The target is a bacterial 2Fe-2S iron-sulfur cluster binding domain-containing protein.

Target sequence: MAEDPGPPDSFVVELARSGRQVRVAADTTILQALLAVEPVDFQCLRGECGTCVQRVVAGTPAHRDTVLSPRAKAANKRIAICVSRSRTPVLVLDL

Starting nanobody, numbered sequentially along the chain: QVQLQESGGGLVQPGGSLRLSCAASGSIFSVLLMGWYRQTPGNQRELVATINSNGRTNYADSLKGRFTISRENAENTVYLQMNSLKPEDTAIYYCKYLELISEYEAERYWGQGTQVTVSS

The two are predicted to dock like this:
Amino acid sequence: MAEDPGPPDSFVVELARSGRQVRVAADTTILQALLAVEPVDFQCLRGECGTCVQRVVAGTPAHRDTVLSPRAKAANKRIAICVSRSRTPVLVLDL
Amino acid sequence: QVQLQESGGGLVQPGGSLRLSCAASGSIFSVLLMGWYRQTPGNQRELVATINSNGRTNYADSLKGRFTISRENAENTVYLQMNSLKPEDTAIYYCKYLELISEYEAERYWGQGTQVTVSS
């Protein structure tokens, strides 16, 4: 069957280690969507402390945090999943 | 319609080496990620290695140093070099491509799998 791309302003997070896929709705953070399926660390939920920073395997983050440096944001190797989203329809995380 | 074809599997003695390859037939617009997973009977597929469009690699922790993923830029072909093979590496190896269809859509393709058997 063809894959459904989902509602507008949503995207898929793929967990690289298992291959598991989780859809992130427009009104849901990556962290919220992942807590249903994976133990993930968080502390402040505001993108300020760095506890929710995860490694990006593929795809391009849409950064909204205040913890990653401008250089780190440009490199697109990390993402603060408590606030940031994705510019690509799939974002692959090292989880 | 894209189809993936693995090759290079087979029987090898412990300590030996194999090189798997995976080629796509059909048109692929933009490959975001290529990779290898493996599966034993009764278990879910597990990560072996991935390589993204920028050439960055990711490996399962237990396999780092023994396996190397690489890609050929012009052909959308991915390779897995497996060295120092152990009986525990016996599995069906599947290649996987993640294609960006557009700015808003992605599609996943899996190969049919190639058997790797490591036994004395």

All complexes described here were modeled, and every binding outcome is a prediction rather than a measurement.

## Step 1: L100W

With L100W in the nanobody's CDR3, computed binding went down sharply. The leucine had rested against the target's P89, whereas the tryptophan variant could not be placed reliably. Both side chains are hydrophobic, so the much larger, rigid ring may have been the difficulty.

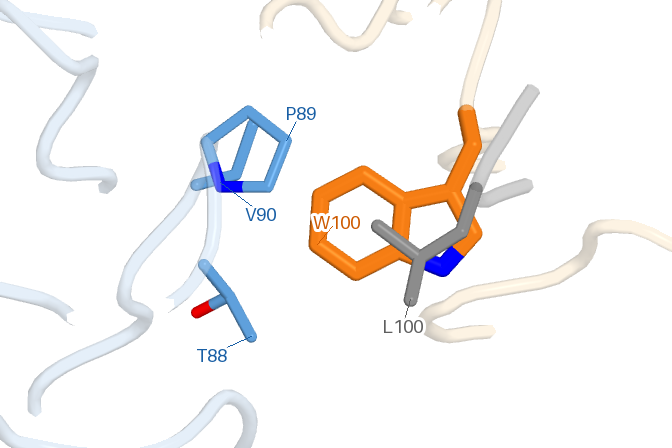
L100W near target T88, P89 and V90, with the old side chain gray, the new one orange and target residues blue. In every panel, a dashed line is a polar contact in that particular model; a bond that most other predictions lack is treated as absent in the text.

## Step 2: L33W and A106M

Pairing L33W in CDR1 with A106M in CDR3 scored far below the starting design. L33 had lain against target A58 and V92, and A106 against target V90. No dependable complex emerged. Both substitutions added bulk at existing contacts, so crowding was plausible, though neither could be singled out.

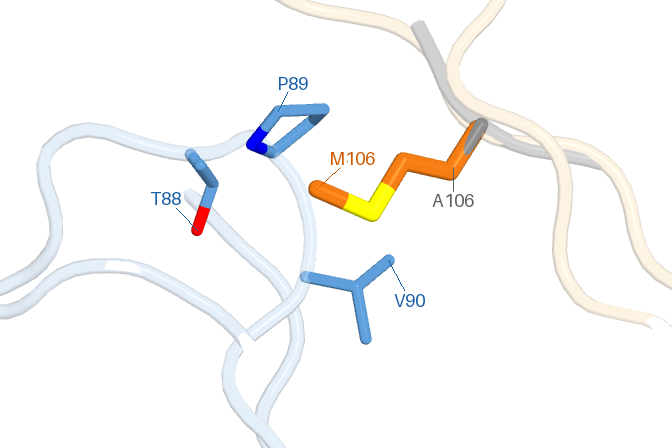
A106M near target T88, P89 and V90, with the variant laid onto the earlier design's pose.

## Step 3: L32I

L32I in CDR1 sent computed binding up, and this variant became the best design so far. Leucine had nestled against target A58 and G59, while isoleucine only grazed them. The substitution kept the size and hydrophobicity but moved the branch closer to the backbone. The lighter contact did not explain the gain.

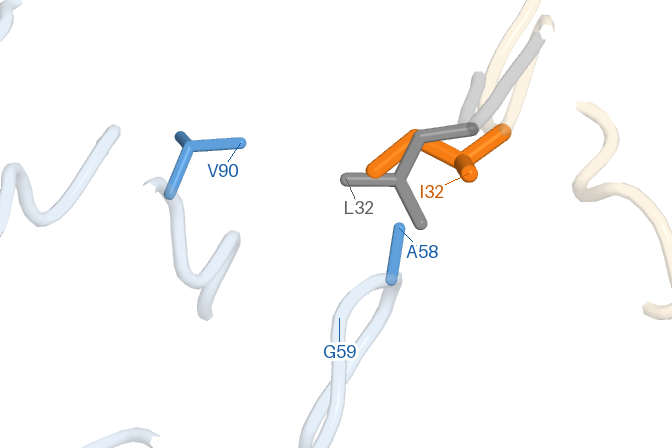
L32I beside target A58, G59 and V90.

## Step 4: Y104P

The CDR3 substitution Y104P scored far below the best design so far. Tyrosine had made only slight contact with target P89, yet its replacement left the binding position uncertain. Proline restricts the backbone and lacks an amide hydrogen, so it may have disturbed the loop's shape.

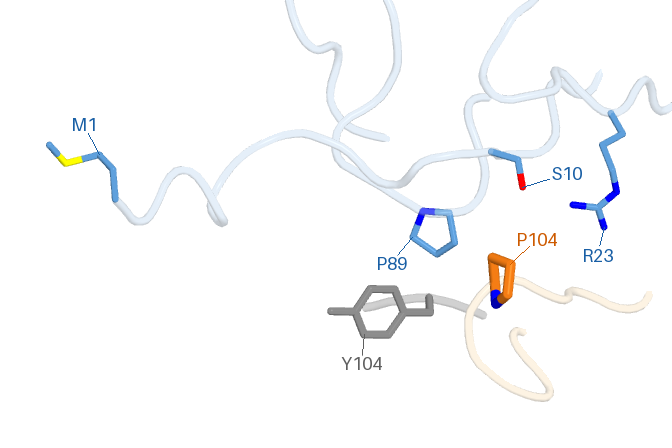
Y104P with target M1, S10, R23 and P89.

## Step 5: L100G and R108Y

Computed binding fell steeply when CDR3 received L100G and R108Y. L100 had covered target P89, while R108 had formed a salt bridge with target E14 and leaned on Q21. The model found no convincing arrangement for the variant. Glycine removed a hydrophobic side chain and tyrosine removed a charge, and either loss could have mattered.

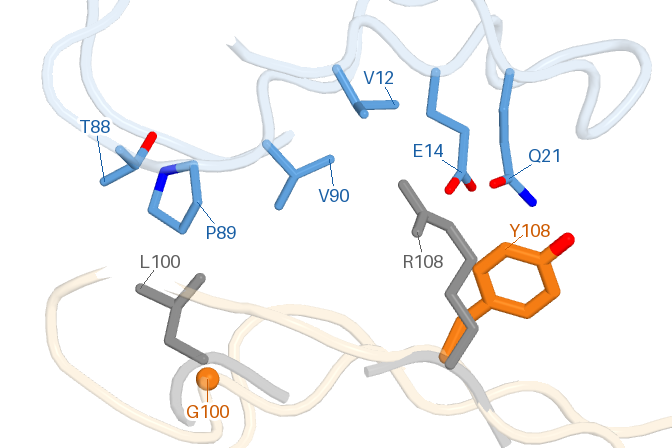
R108Y and L100G near target E14, Q21 and P89, with the variant laid onto the earlier design's pose.

## Step 6: R108K

R108K also scored far below the best design so far. Lysine kept the positive charge that arginine had offered target E14, but no reliable complex formed. Charge alone therefore seemed insufficient. Arginine's flat guanidinium group can donate hydrogen bonds in several directions, and it may have fitted better against target Q21.

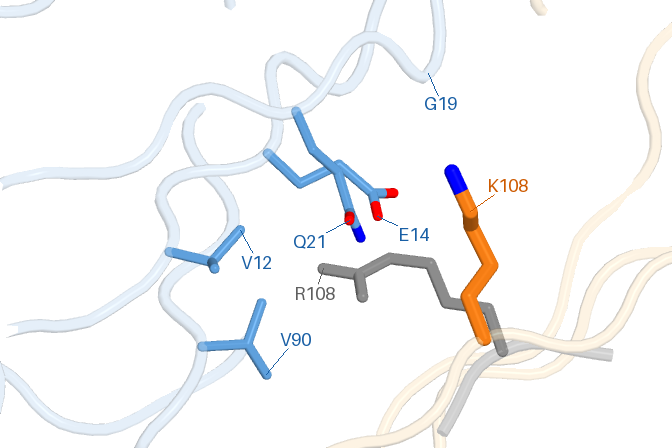
R108K near target E14, G19 and Q21.

## Step 7: L98S

After L98S in CDR3, computed binding went down by a wide margin. Leucine had pressed against target V90, a hydrophobic residue on a strand, and the serine variant had no well-defined placement. A short, polar side chain probably could not cover that valine.

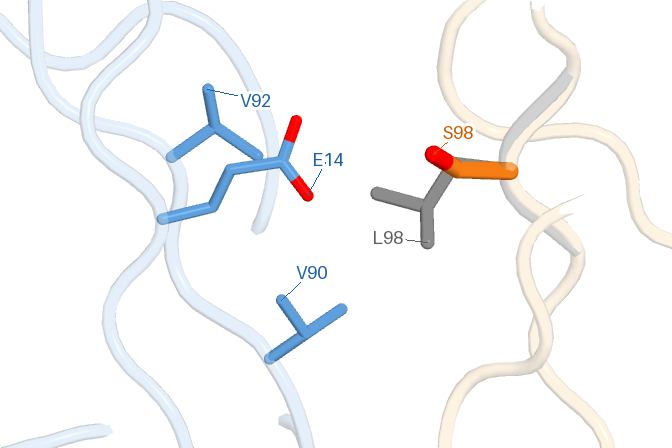
L98S near target E14, V90 and V92, with the variant laid onto the earlier design's pose.

## Step 8: L100F and S102M

Together, L100F and S102M in CDR3 scored far below the best design so far. L100 had sat against target P89, which S102 only brushed, and the new complex was too uncertain to interpret. The result echoed the aromatic substitution in step 1, although methionine could also have been responsible.

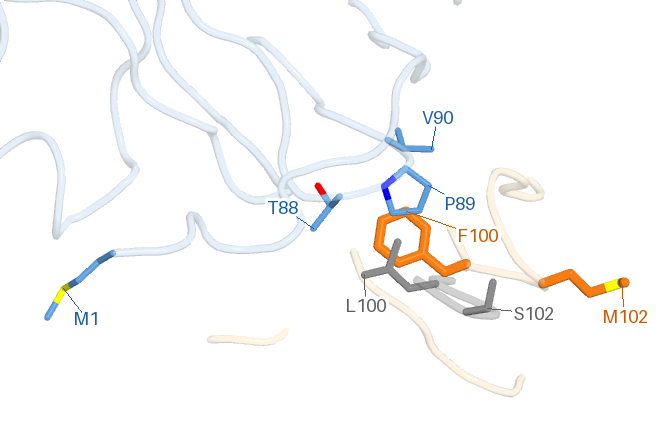
L100F and S102M with target M1, T88, P89 and V90.

## Step 9: L98V

L98V brought computed binding down sharply. Valine preserved the hydrophobic character of the leucine that had met target V90, but the variant still lacked a trustworthy binding position. Alongside L98S, this suggested that the site needed leucine's reach as well as its nonpolar surface.

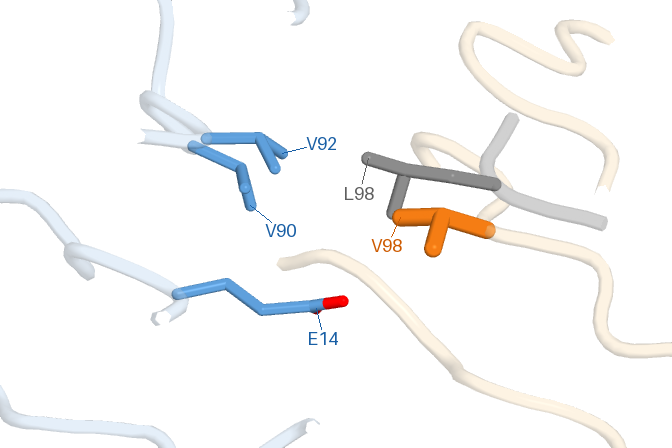
L98V near target E14, V90 and V92.

## Step 10: L33V

The L33V variant landed far below the best design so far. In that design, this CDR1 leucine spanned target V57, A58 and V92, while with valine the model could not settle on a complex. Being one carbon shorter, valine may have been unable to bridge the target's loop and strand.

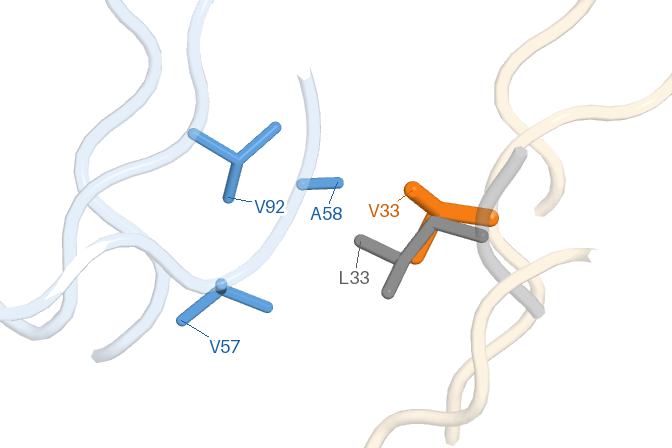
L33V facing target V57, A58 and V92.

## Step 11: I32Y and E103V

Combining I32Y in CDR1 with E103V in CDR3 drove computed binding far down. I32 had only skimmed target A58 and G59, as E103 had target P89, and no credible placement remained. Added aromatic bulk or the loss of a charged side chain might have hurt, but such faint contacts offered little explanation.

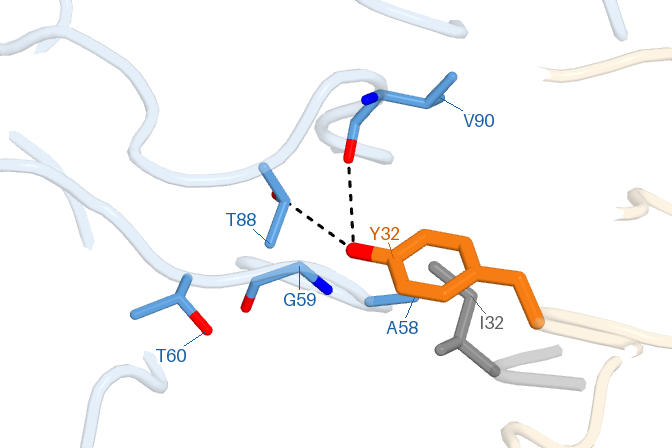
I32Y near target A58, G59, T60 and V90.

## Step 12: A106S

Computed binding went up with A106S in CDR3, which joined I32 in the best design so far. Like alanine, serine lay against target V90. It added a hydroxyl with little bulk, but showed no new hydrogen bond to the target, so its contacts left the improvement unexplained.

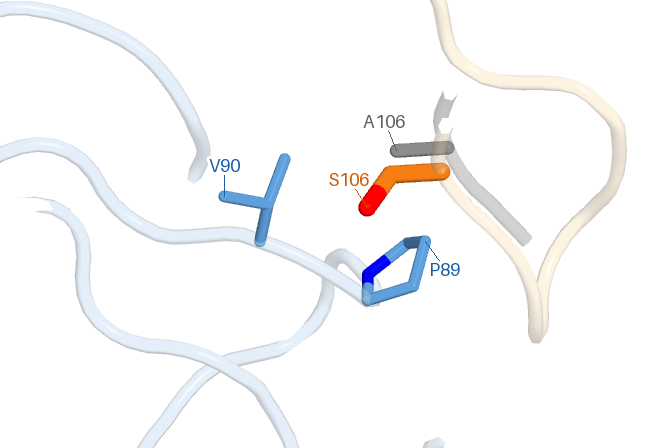
A106S beside target P89 and V90.

## Step 13: L98S and S106P

L98S with S106P scored below the best design so far. Both original residues had contacted target V90, but the nanobody now bound in a different pose. S98 hydrogen-bonded to target D41, while P106 met target V53, Q54 and R55 and formed a backbone hydrogen bond with R55. These contacts apparently did not compensate for leaving the original arrangement.

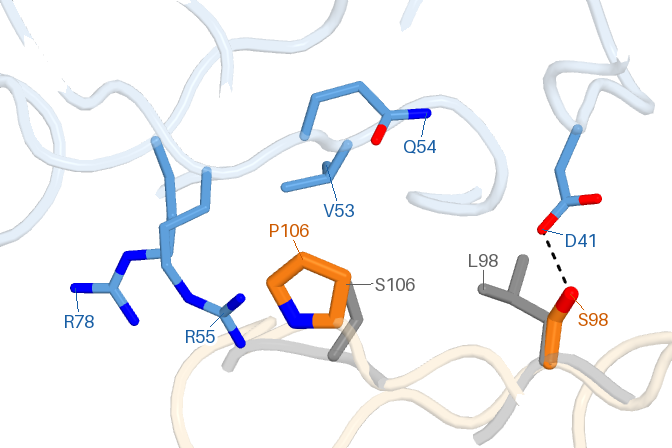
S106P and L98S near target D41, V53, Q54 and R55, with the old binder laid onto the new pose.

## Step 14: N52I and S106E

With N52I in CDR2 and S106E in CDR3, computed binding dropped steeply. N52 had hydrogen-bonded to the backbone of target V57, whereas isoleucine simply rested against V57 and A58. E106 kept the contact with target V90 but put a charge beside that nonpolar residue. Either change could have been costly.

Nanobody R108 also switched partners. In the best design so far it had hydrogen-bonded to the backbone of target G19, and here it traded that bond for its earlier salt bridge with target E14.

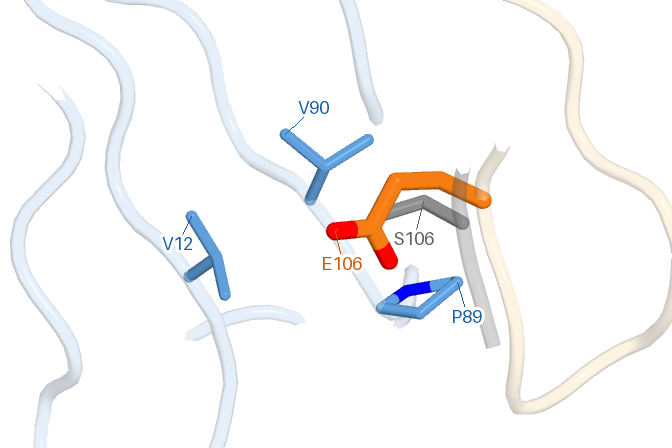
S106E near target V12, P89 and V90.

## Step 15: N52Y and R108Y

The pair N52Y and R108Y scored far below the best design so far. N52 and R108 had supplied hydrogen bonds to the target backbone at V57 and G19, respectively, with R108 also touching Q21. The variant could not be positioned with confidence. Tyrosine can donate a hydrogen bond, but its ring may have misplaced the donor at either site.

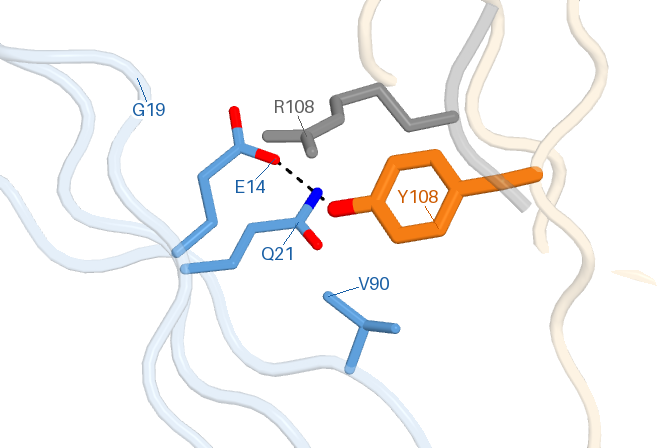
R108Y near target E14, G19, Q21 and V90.

## Step 16: R108K

When R108K was repeated in the design carrying S106, computed binding again went far down. Arginine had engaged the target's G19 backbone and Q21, and lysine yielded no dependable complex. The same result in two backgrounds strengthened the inference that arginine's shape and hydrogen bonding mattered beyond its charge.

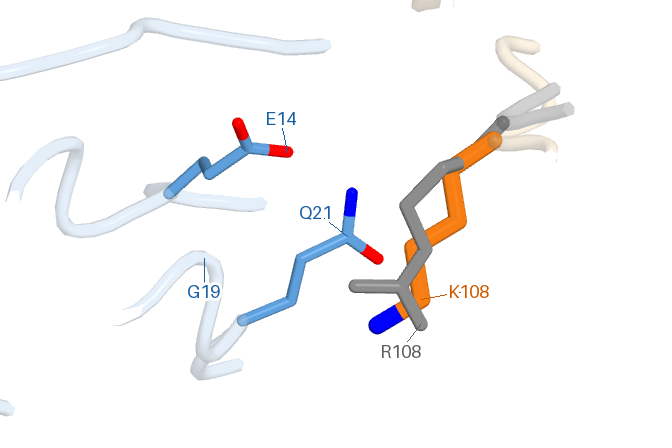
R108K beside target E14, G19 and Q21.

## Step 17: L100I and E103R

L100I and E103R in CDR3 together scored above the best design so far, and both were kept. Isoleucine retained leucine's contact with target P89 and added T88. Where glutamate had hardly reached target P89, arginine lay against target P5 and hydrogen-bonded to the backbone of P5 and G6. Its long side chain could donate to carbonyl oxygens, which a charged glutamate cannot do. Both substitutions gained contacts, so the credit could not be divided.

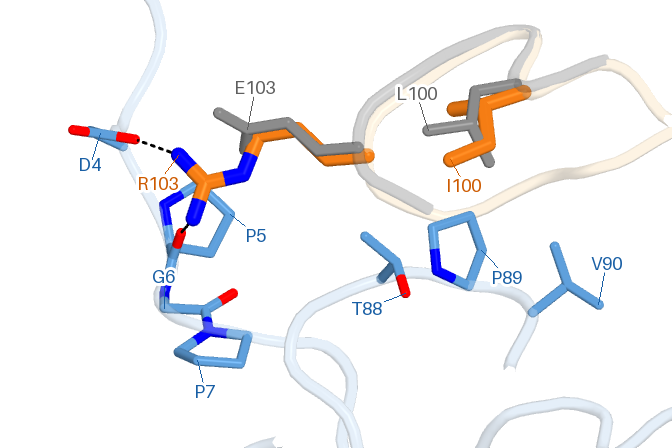
E103R and L100I with target P5, G6, T88 and P89.

## Step 18: I100A

I100A took computed binding down sharply. Isoleucine had covered target T88 and P89, but alanine made only glancing contact with P89. Elsewhere, nanobody I32, N52 and S106 gained contacts with target V90, A58 and P89, respectively, while nanobody L33 lost target V57. These shifts apparently could not replace the missing hydrophobic bulk.

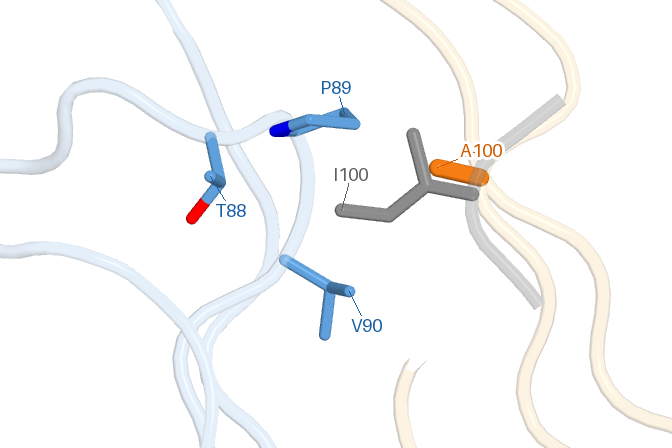
I100A near target T88, P89 and V90.

## What the predictions favored

The best design overall came from step 17 and carried L32I, L100I, E103R and A106S. Its computed binding stood far above that of the starting nanobody, with moderate confidence in the modeled interface.

Final sequence: QVQLQESGGGLVQPGGSLRLSCAASGSIFSVILMGWYRQTPGNQRELVATINSNGRTNYADSLKGRFTISRENAENTVYLQMNSLKPEDTAIYYCKYLEIISRYESERYWGQGTQVTVSS

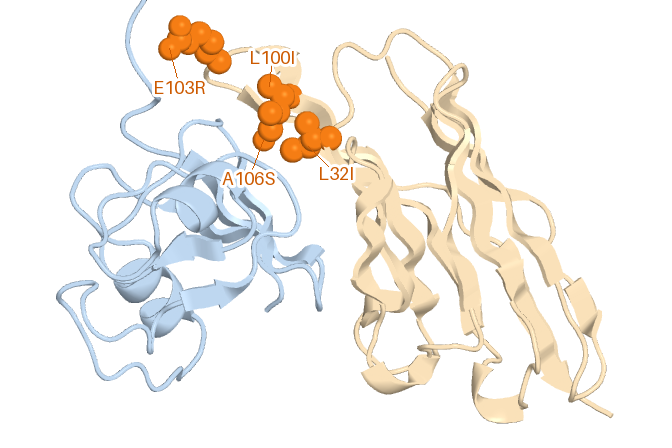
The whole final complex, with the target pale blue, the binder pale orange and side chains that differ from the start as orange spheres.

The predictions favored medium-sized aliphatic side chains over the target's nonpolar surface: binder I32 at target A58, L33 across V57, A58 and V92, L98 at V90, and I100 at T88 and P89. Beside target V90, the binder's position 106 did best with a small serine.

Around these contacts, the favored design hydrogen-bonded to the target backbone, with binder N52 at target V57, R103 at P5 and G6, and R108 at G19. Binder Y37, L47 and R56 added bonds to the backbone of target A16, R17 and V56, while binder K96 paired with target E14 and binder N58 with target D94. Those five were never varied, so their importance remained untested.

The predictions argued against shortening the binder's side chains at 33, 98 or 100, placing tryptophan at 100 or proline at 104, and replacing R108, even with lysine. Other bulky substitutions and replacements of N52 fared poorly too, though only in pairs. Overall, the models favored closely sized hydrophobic side chains, bordered by donors able to reach the target's backbone.